# Tuning a minibinder against a Legionella YchJ-like protein, swap by swap

Target sequence: MKSCPCGSPSDYEHCCAPYHKNIKKAENPETLMRSRYSAYYFANMDYIERTMKGKALVGFDKEAMQKRAQHVCWLNLQVLSAETPQPKKGYVEFVAKYMEADKIKSIHEISEFACIDDAWFYIDGKHSQQIKQKKEEKINRNQPCPCGSQRKYKNCHAKNRI

Starting binder sequence: VSAAERRRRRRLLRLIVRLYRRAAEEENTEASSRRMLALISLLRFMYRFMGDDDGKGYKYYKKFRDEYLARNAQ

Predicted complex (target, then binder):
């Protein structure tokens, strides 16, 4: 039984699945952010859309993101900090790594969250400029696939591009 | 990131900004608003997933997003 994609030691069914199935509401900003990362991992863009409000929705194209998900493999989530300085406002800083177009890439963001009607929503993201030294890494065809399958990249995720 | 790739990203950003401003100067119709939103969507995709070496993509995304929301406020 695999750990949840969000990096929790629990498996998906006991970690993020209840949120995706609408059984539970995320109790705090970090839980919401981790559940949203898992939703990206499984290409559940309906969950991404319904957990946003306000400015975060401007420029969100669910259909385009659904199509892109076919070419992206999420690799790792690292939560750097999570703060709730006010009862209804929170911030989560994270780094997420993913594989796309023969490269390993990353996002470093400080995400803003608000509690509206007793539910947490993603409101805005701030791009961090503190990760300037991190490069995109090219994936060699003969190396083990970064997804962890133990297959060579050429026989694993390199095929998803065709 | 190569110097050539950074130049391509800057050229793309300048094109998006120019097209957005042209659409924003047009009469406020459903069609012009849809073009503005499509360009904001491309900026969002660009700074998050294609690279944003100097932070300008993020800066323009926020600026145009806020202008779009203000233009369509009641």
């Amino acid at each position: 039984m695999k750990s949840c994609p969000c990096g929790s030691p629990s498996d998906y069914e006991h970690c993020c699945a209840p949120y995706h199935k609408n059984i539970k509401k995320a109790e705090n900003p970090e839980t919401l952010m981790r559940s949203r990362y898992s939703a990206y991992y499984f290409a559940n863009m309906d969950y991404i859309e319904r957990t946003m409000k306000g400015k975060a929705l401007v420029g969100f194209d669910k259909e385009a993101m659904q199509k892109r998900a076919q070419h992206v493999c999420w690799l790792n989530l690292q939560v750097l900090s999570a703060e709730t300085p006010q009862p209804k406002k929170g911030y989560v800083e994270f780094v997420a790594k993913y594989m796309e177009a023969d490269k390993i890439k990353s996002i470093h963001e400080i995400s803003e969250f608000a509690c509206i009607d007793d539910a947490w929503f993603y409101i805005d993201g701030k791009h961090s400029q503190q990760i300037k030294q991190k490069k995109e890494e090219k994936i060699n065809r003969n190396q083990p696939c970064p997804c962890g399958s133990q297959r060579k990249y050429k026989n694993c995720h390199a095929k998803n591009r065709i | 990131v190569s110097a050539a790739e950074r130049r391509r990203r800057r050229r793309l950003l300048r094109l998006i900004v120019r097209l957005y401003r042209r659409a924003a100067e047009e009469e406020n119709t459903e069609a012009s608003s849809r073009r503005m939103l499509a360009l904001i969507s491309l900026l969002r995709f660009m700074y998050r997933f294609m690279g944003d070496d100097d932070g300008k993509g993020y800066k323009y995304y926020k600026k145009f997003r806020d202008e779009y929301l203000a233009r369509n406020a009641q």

The target is a YchJ-like middle NTF2-like domain-containing protein from Legionella. The site of interest spans helices, strands and loops. It mixes nonpolar and aromatic residues, including Y40, V58, M65, W74, Y98 and I107, with charged ones such as K55, R68, K105, D124 and E136.

The binder is a 74-residue minibinder with three helices. Each design applies one or more swaps to the running best and is compared with it. Every structure and binding outcome here comes from computation, and none has been measured.

## Design 1: F49E/D52G/Y58R

The starting binder has no reliable placement on the target, so its contacts are unknown. What happens when F49 in helix 2 and Y58 in helix 3 trade their rings for charges, and loop residue D52 becomes glycine?

Prediction: The design is predicted to bind worse. It also lacks a dependable pose, so no contact explains the decline.

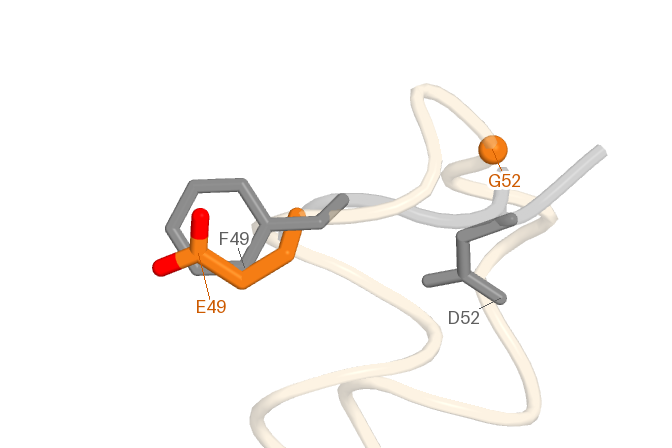
F49E and D52G, with the old binder laid onto the new pose; old side chains are gray, new ones orange and target residues blue, though none is close enough to draw here. Throughout, dashed lines are the polar contacts of just the one model drawn; the text follows the consensus of the predictions, so the two can differ.

## Design 2: R48K/R65K

Binder residues R48 in helix 2 and R65 in helix 3 both become lysine. Does it matter which side chain carries the positive charge?

Prediction: These swaps are predicted to impair binding. Lysine offers fewer hydrogen-bond donors than arginine, but with the binder's position unresolved, the cause stays open.

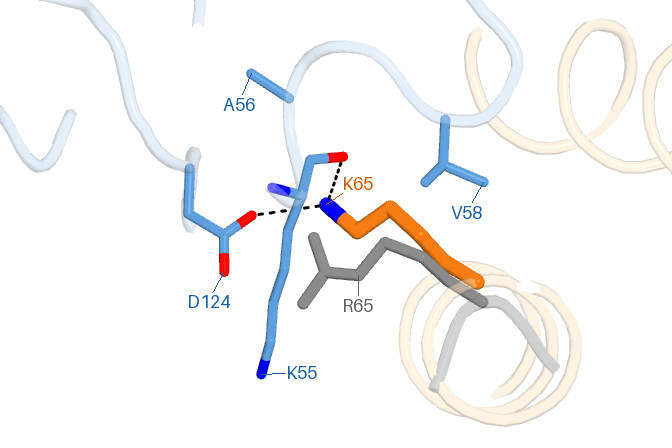
R65K beside target K55, A56, V58 and D124.

## Design 3: L37A/D54M

In the binder's second helix, L37 shrinks to alanine, while loop residue D54 gives up its charge to become methionine. How does this redistribution of nonpolar surface fare?

Prediction: The binder is predicted to bind more weakly. There is still no trustworthy interface to interpret.

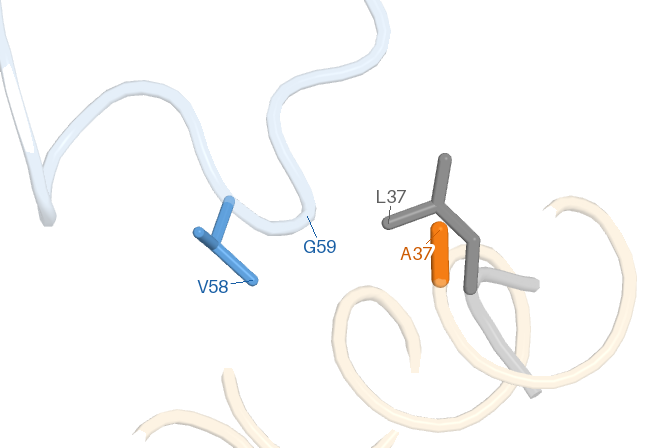
L37A with target V58 and G59.

## Design 4: S41N/F49Q

Both swaps put polar amides on binder helix 2, one replacing a small serine and the other an aromatic ring. What do they do to binding?

Prediction: Together they are predicted to impair it. The docking remains uncertain, and the effects of the swaps cannot be separated.

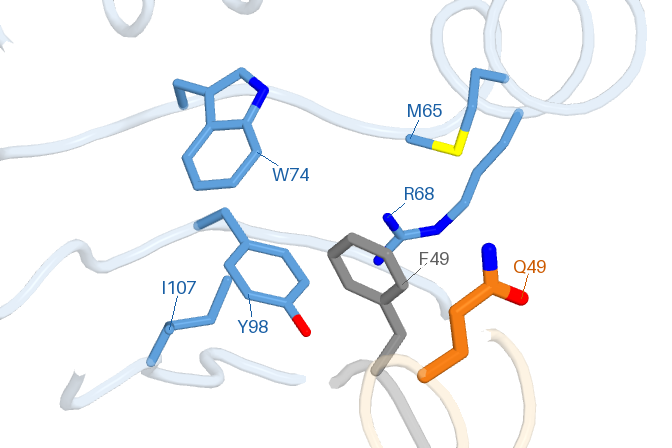
F49Q among target M65, R68, W74, Y98 and I107.

## Design 5: R65N

Here R65 in binder helix 3 changes alone, to a shorter, neutral asparagine. What follows from removing its charge?

Prediction: This variant is predicted to bind worse than the start. Neither version settles into a credible pose, so the arginine's role is unclear.

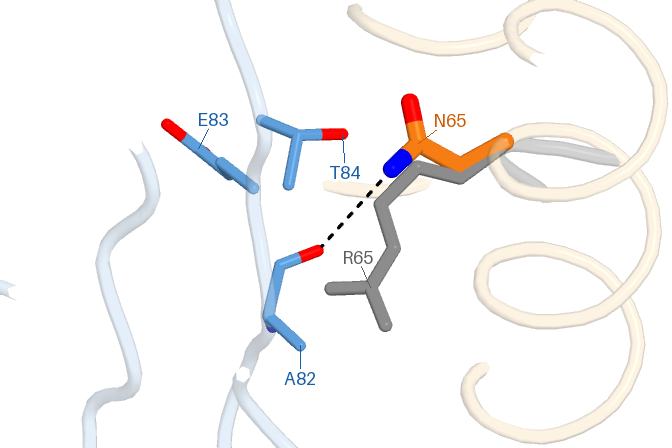
R65N near target A82, E83 and T84, with the old binder laid onto the new pose.

## Design 6: D53E

Binder loop residue D53 keeps its negative charge and gains a methylene group. Does the extra reach make a difference?

Prediction: The design is predicted to bind about as well as before, again without a clear placement. The starting sequence remains the running best.

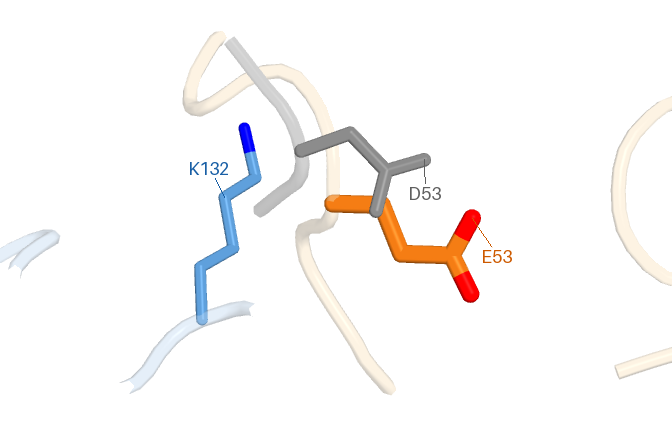
D53E beside target K132.

## Design 7: R48M/D53E/G57A

The binder's D53E loop swap now comes with methionine for R48 in helix 2 and alanine for G57 in helix 3. None of the old residues has known contacts. How does the combination do?

Prediction: It is predicted to bind far more tightly and becomes the running best, with a well-defined pose. Binder M48 rests against target Y40 and makes a backbone hydrogen bond to target Y98. Binder E53 touches target E136 despite their shared charge, while A57 has no lasting partner.

Methionine plausibly suits this aromatic patch better than charged arginine, and alanine may steady helix 3. Neither swap is isolated, although the neutral result for D53E alone suggests that at least one is needed.

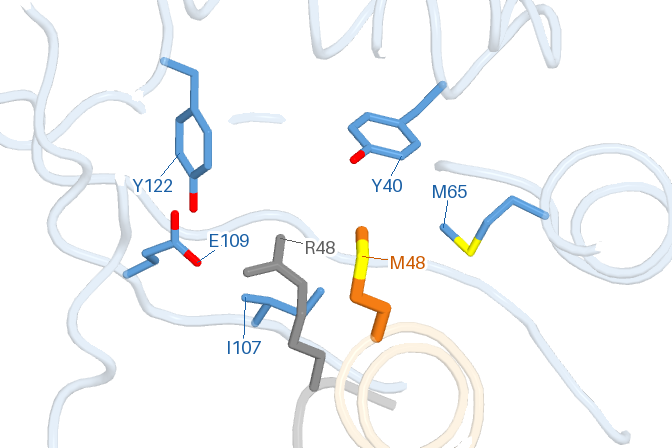
R48M among target Y40, M65, I107, E109 and Y122.

## Design 8: E53N

In the binder's loop, E53 lies against target E136, acid beside acid. What if it becomes a neutral asparagine?

Prediction: The swap is predicted to impair binding greatly. N53 holds no steady contact, and the binder loses both the M50 backbone hydrogen bond to target K105 and the packing of R44 against target M65, while gaining contacts at target V58 and G59. Any relief from repulsion may be outweighed by a change in how the loop sits.

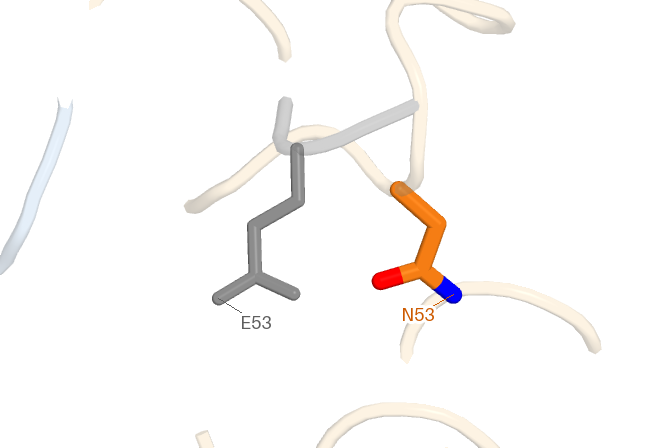
E53N, with the old binder laid onto the new pose and no target residue near enough to draw.

## Design 9: F49Y/Y61R/D66E

Binder F49 nestles against target M65, V72 and W74. On helix 3, Y61 grazes target K55, A56 and V58, and D66 forms a salt bridge with that same lysine. What comes of adding a hydroxyl at 49, a positive charge at 61 and length at 66?

Prediction: The design is predicted to bind far worse, and its pose becomes unreliable. The hydroxyl may be costly to bury, or the new arginine may repel target K55, but no single swap can be blamed.

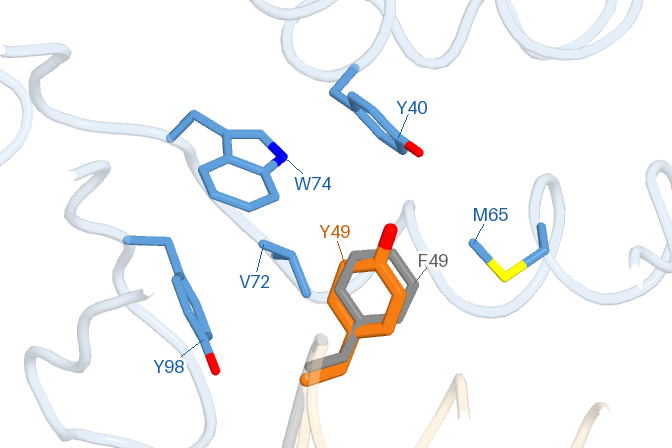
F49Y laid onto the earlier design's pose, with target Y40, M65, V72, W74 and Y98.

## Design 10: M50F

At the end of binder helix 2, M50 makes a backbone hydrogen bond to target K105. How does a rigid ring compare with its flexible side chain?

Prediction: With phenylalanine, the binder is predicted to bind much more weakly. F50 leans on target R68, but the hydrogen bond disappears, as does the contact between binder R44 and target M65. The ring may nudge the helix out of its fit, at a cost that new contacts with target G59 and H127 do not repay.

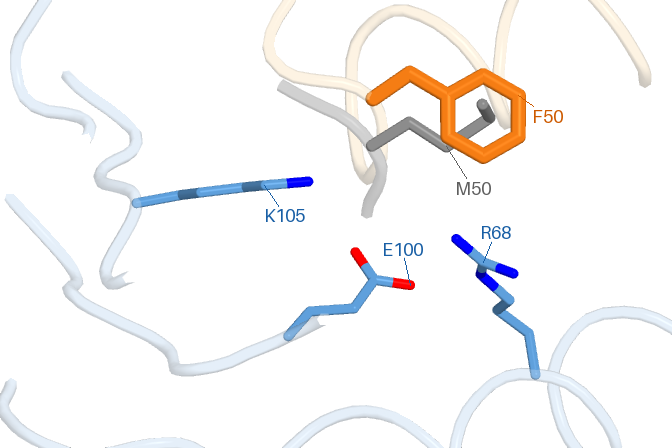
M50F with target R68, E100 and K105.

## Design 11: R9Y/M48L/R65E

Each binder helix takes a swap. R9 pairs with target E136 near target K105, and M48 meets target Y40 and Y98. Binder R65 lies along target K55 and V58 while forming a salt bridge with target D124. What happens with tyrosine, leucine and glutamate in their places?

Prediction: The trio is predicted to impair binding severely, leaving no dependable pose. Both arginine salt bridges become impossible, and E65 would probably face the acidic target D124. Branched leucine might also fit differently from methionine, though these effects are entangled.

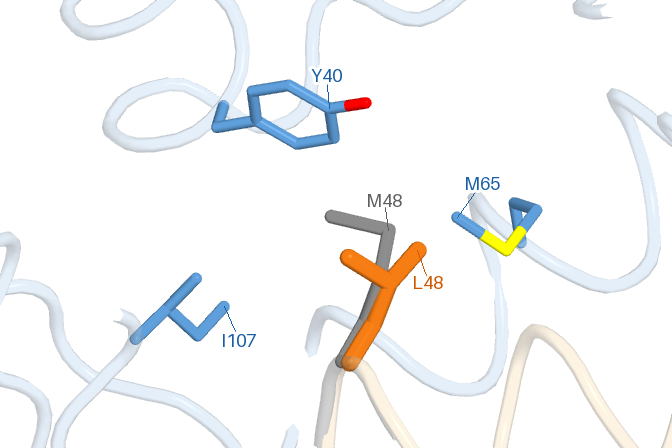
M48L laid onto the earlier design's pose, with target Y40, M65 and I107.

## Design 12: F45E/G55R

F45 in binder helix 2 rests on target R68, while binder loop residue G55 has no regular partner. What does putting a charge at each position do?

Prediction: The result is predicted to bind worse. E45 forms a salt bridge with target R68, and R55 hydrogen-bonds to target Q129. Elsewhere, binder E5 loses its salt bridge to target K103, and binder R9 and E53 lose contacts with target E136. The new polar pairs seem to come at the expense of existing ones.

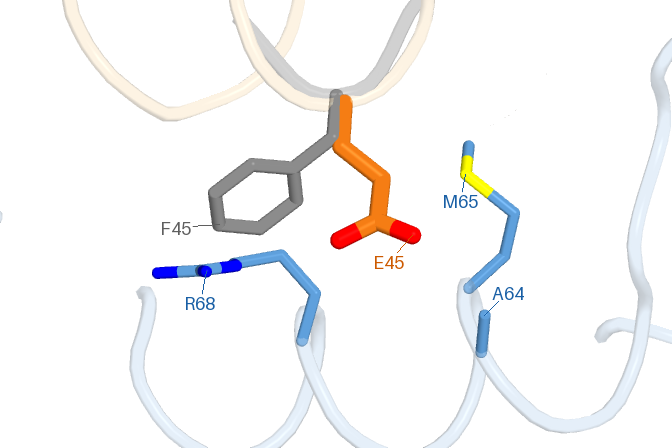
F45E facing target A64, M65 and R68.

## Design 13: L69I

L69 in binder helix 3 sits against target K55 and V58. Isoleucine is the same size but branches closer to the backbone. Does that shape matter?

Prediction: The swap is predicted to improve binding and joins the running best. I69 touches the same target residues, so the contacts alone do not explain the gain. It may fit more snugly against the valine and the lysine's hydrocarbon stem.

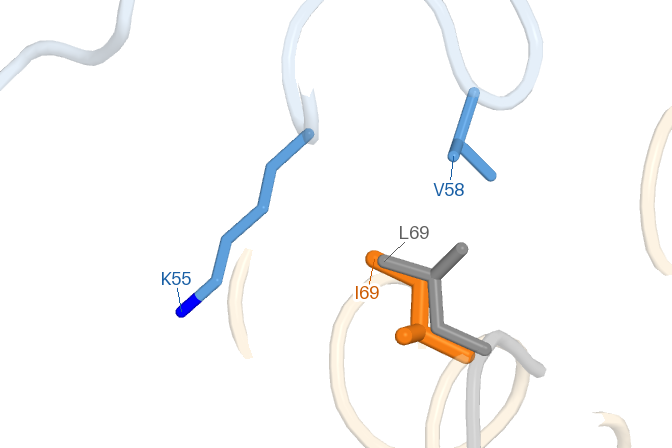
L69I beside target K55 and V58.

## Design 14: L42E/F45L

On binder helix 2, L42 makes no sustained target contact, and F45 now lies against target A64 and M65. How do glutamate at 42 and leucine at 45 fare?

Prediction: This design is predicted to bind more tightly, and both swaps carry forward. L45 touches target A64, M65 and R68, and binder F49 now reaches target Y40. E42 stays free of the target.

The smaller leucine may let the helix settle closer, while glutamate may suit a position facing water. Either or both could account for the gain.

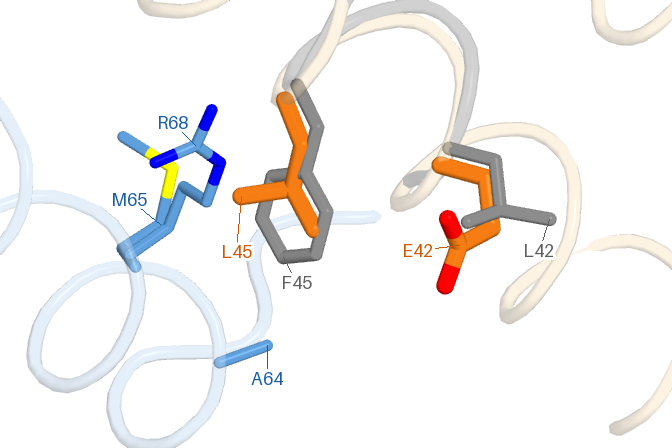
F45L and L42E, with target A64, M65 and R68.

## Design 15: I69D

Binder I69 contacts target K55 and V58, one charged and the other nonpolar. What happens when aspartate takes its place?

Prediction: The binder is predicted to bind far more weakly and no longer has a reliable pose. Although aspartate could in principle pair with the lysine, it offers little nonpolar surface to the valine and is a poor helix former. This position probably depends on hydrophobic packing.

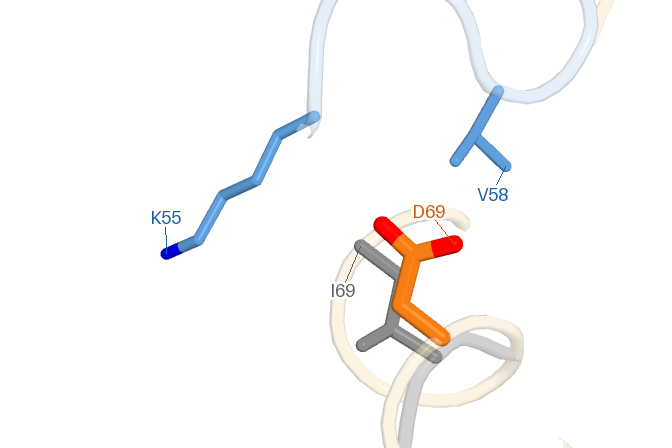
I69D laid onto the earlier design's pose, with target K55 and V58.

## Design 16: M48T/M50W

Binder M48 fits against target Y40, W74 and I107, with a backbone hydrogen bond to target Y98. Nearby, M50 makes its own to target K105. What if the first methionine shrinks and the second grows?

Prediction: The pair is predicted to impair binding. T48 only skims the hydrophobic patch, while W50 keeps the backbone bond and adds contact with target R68. The salt bridges from binder helix 1 also rearrange. Threonine is probably too short to fill methionine's space, though tryptophan may share the blame.

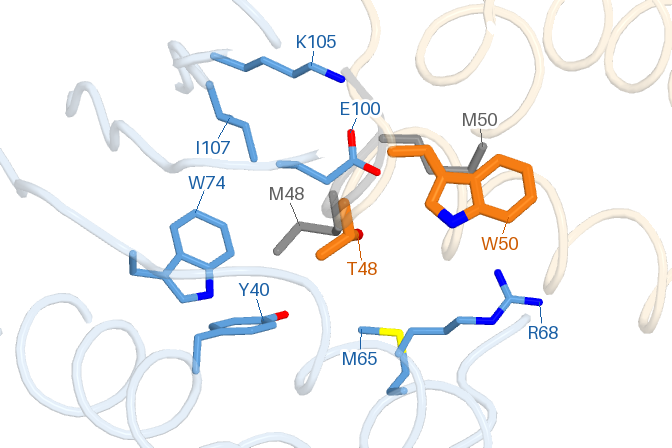
M48T and M50W among target Y40, M65, R68, W74, K105 and I107.

## Design 17: S2P/L45P/Y47D

Near the binder's N-terminus, S2 brushes target K103. In helix 2, L45 covers target A64, M65 and R68, and Y47 meets target H127. What is the effect of two prolines and an aspartate?

Prediction: The design is predicted to bind much worse, in a shifted pose. D47 gains a salt bridge to target R36 and a hydrogen bond to target Y40, but P45 makes only glancing contact and P2 has no steady partner. Salt bridges from binder E5 and R9 are lost too. Proline lacks the backbone NH that a helix relies on, so distortion at 45 is one likely contributor.

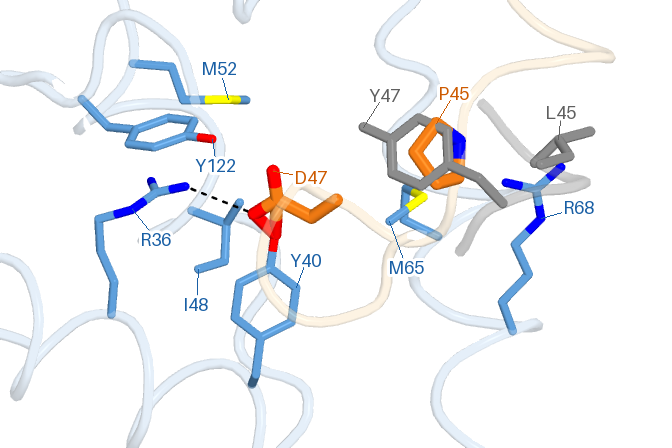
Y47D and L45P near target R36, Y40, M65 and R68, with the old binder laid onto the new pose.

## Design 18: S41T/L45F/G51D

On binder helix 2, S41 lightly touches target G59, D61 and A64, while L45 sits on target A64, M65 and R68. In the following loop, G51 makes a backbone hydrogen bond to target Y98. How do larger residues at all three positions compare?

Prediction: They are predicted to impair binding sharply. T41 hydrogen-bonds to the backbone of target G59, and F45 keeps leucine's partners. D51 forms a salt bridge with target K105, but sits near the acidic target E136 and loses the bond to target Y98. The turn may need glycine's flexibility, although the other swaps could contribute.

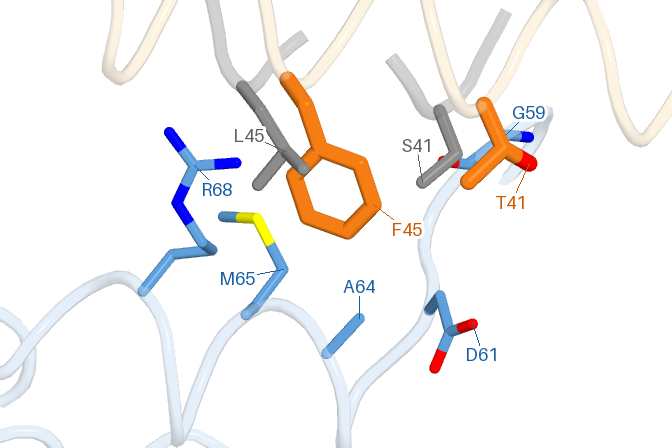
L45F and S41T, with target G59, D61, A64, M65 and R68.

## Design 19: R9E

R9 in binder helix 1 lies near the like-charged target K105 and forms a salt bridge with target E136. What does reversing its charge do?

Prediction: The reversal is predicted to impair binding. E9 finds no steady partner, and binder E53 loses its packing and hydrogen bond with target E136. The arginine may help hold that target glutamate beside the binder's loop, offsetting the repulsion between the acids.

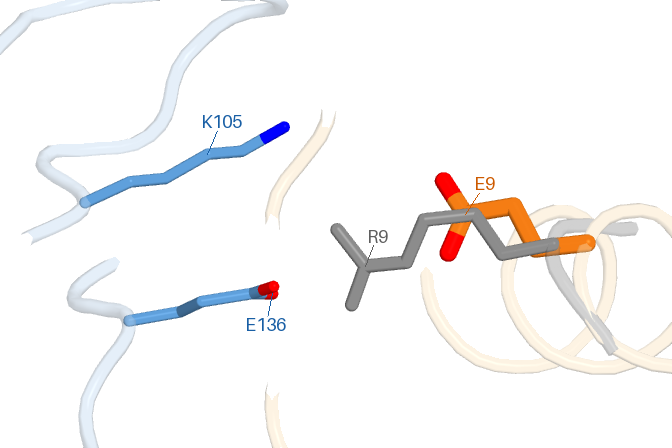
R9E with target K105 and E136.

## The final design: L42E/F45L/R48M/D53E/G57A/L69I

Design 14 is the best overall, adding its swaps to those of designs 7 and 13. It is predicted to bind far better than the start, with a confidently modelled interface.

Final binder sequence: VSAAERRRRRRLLRLIVRLYRRAAEEENTEASSRRMLALISELRLMYMFMGDEDGKAYKYYKKFRDEYIARNAQ

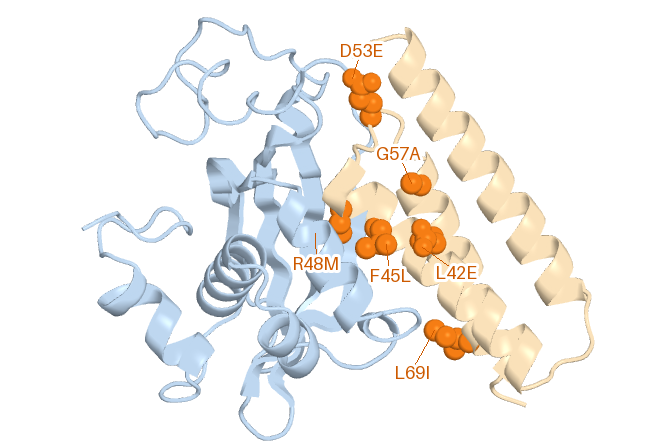
The final complex, with the target in pale blue, the binder in pale orange and side chains that differ from the start as orange spheres.

## What this target wants from a binder

The predictions favor a hydrophobic center on binder helix 2: leucine at 45, a long, flexible methionine at 48 and phenylalanine at 49. Together they cover the target patch around Y40, M65, W74 and I107. These positions change only alongside others, so their individual preferences are inferred.

At the end of that helix and in the following loop, the favored binder residues are M50 and G51, which make backbone hydrogen bonds to target K105 and Y98, and E53, which lies against target E136. On helix 3, position 69 does best with a nonpolar side chain against target K55 and V58, with isoleucine ahead of leucine.

Charged residues surround this center in the final model. Binder E5 pairs with target K105, binder R9 with target E136, and binder K62 and R65 with target D124. Binder R44 and Y58 add hydrogen bonds to the target's backbone.

Single swaps argue against an acid at binder position 9 or 69, phenylalanine at 50 and asparagine at 53. Combined swaps also cast doubt on proline in helix 2, a short polar residue at 48 and replacing G51. Several designs gain a salt bridge yet are predicted to bind worse, so the predictions favor preserving the central packing and backbone hydrogen bonds over adding charge pairs.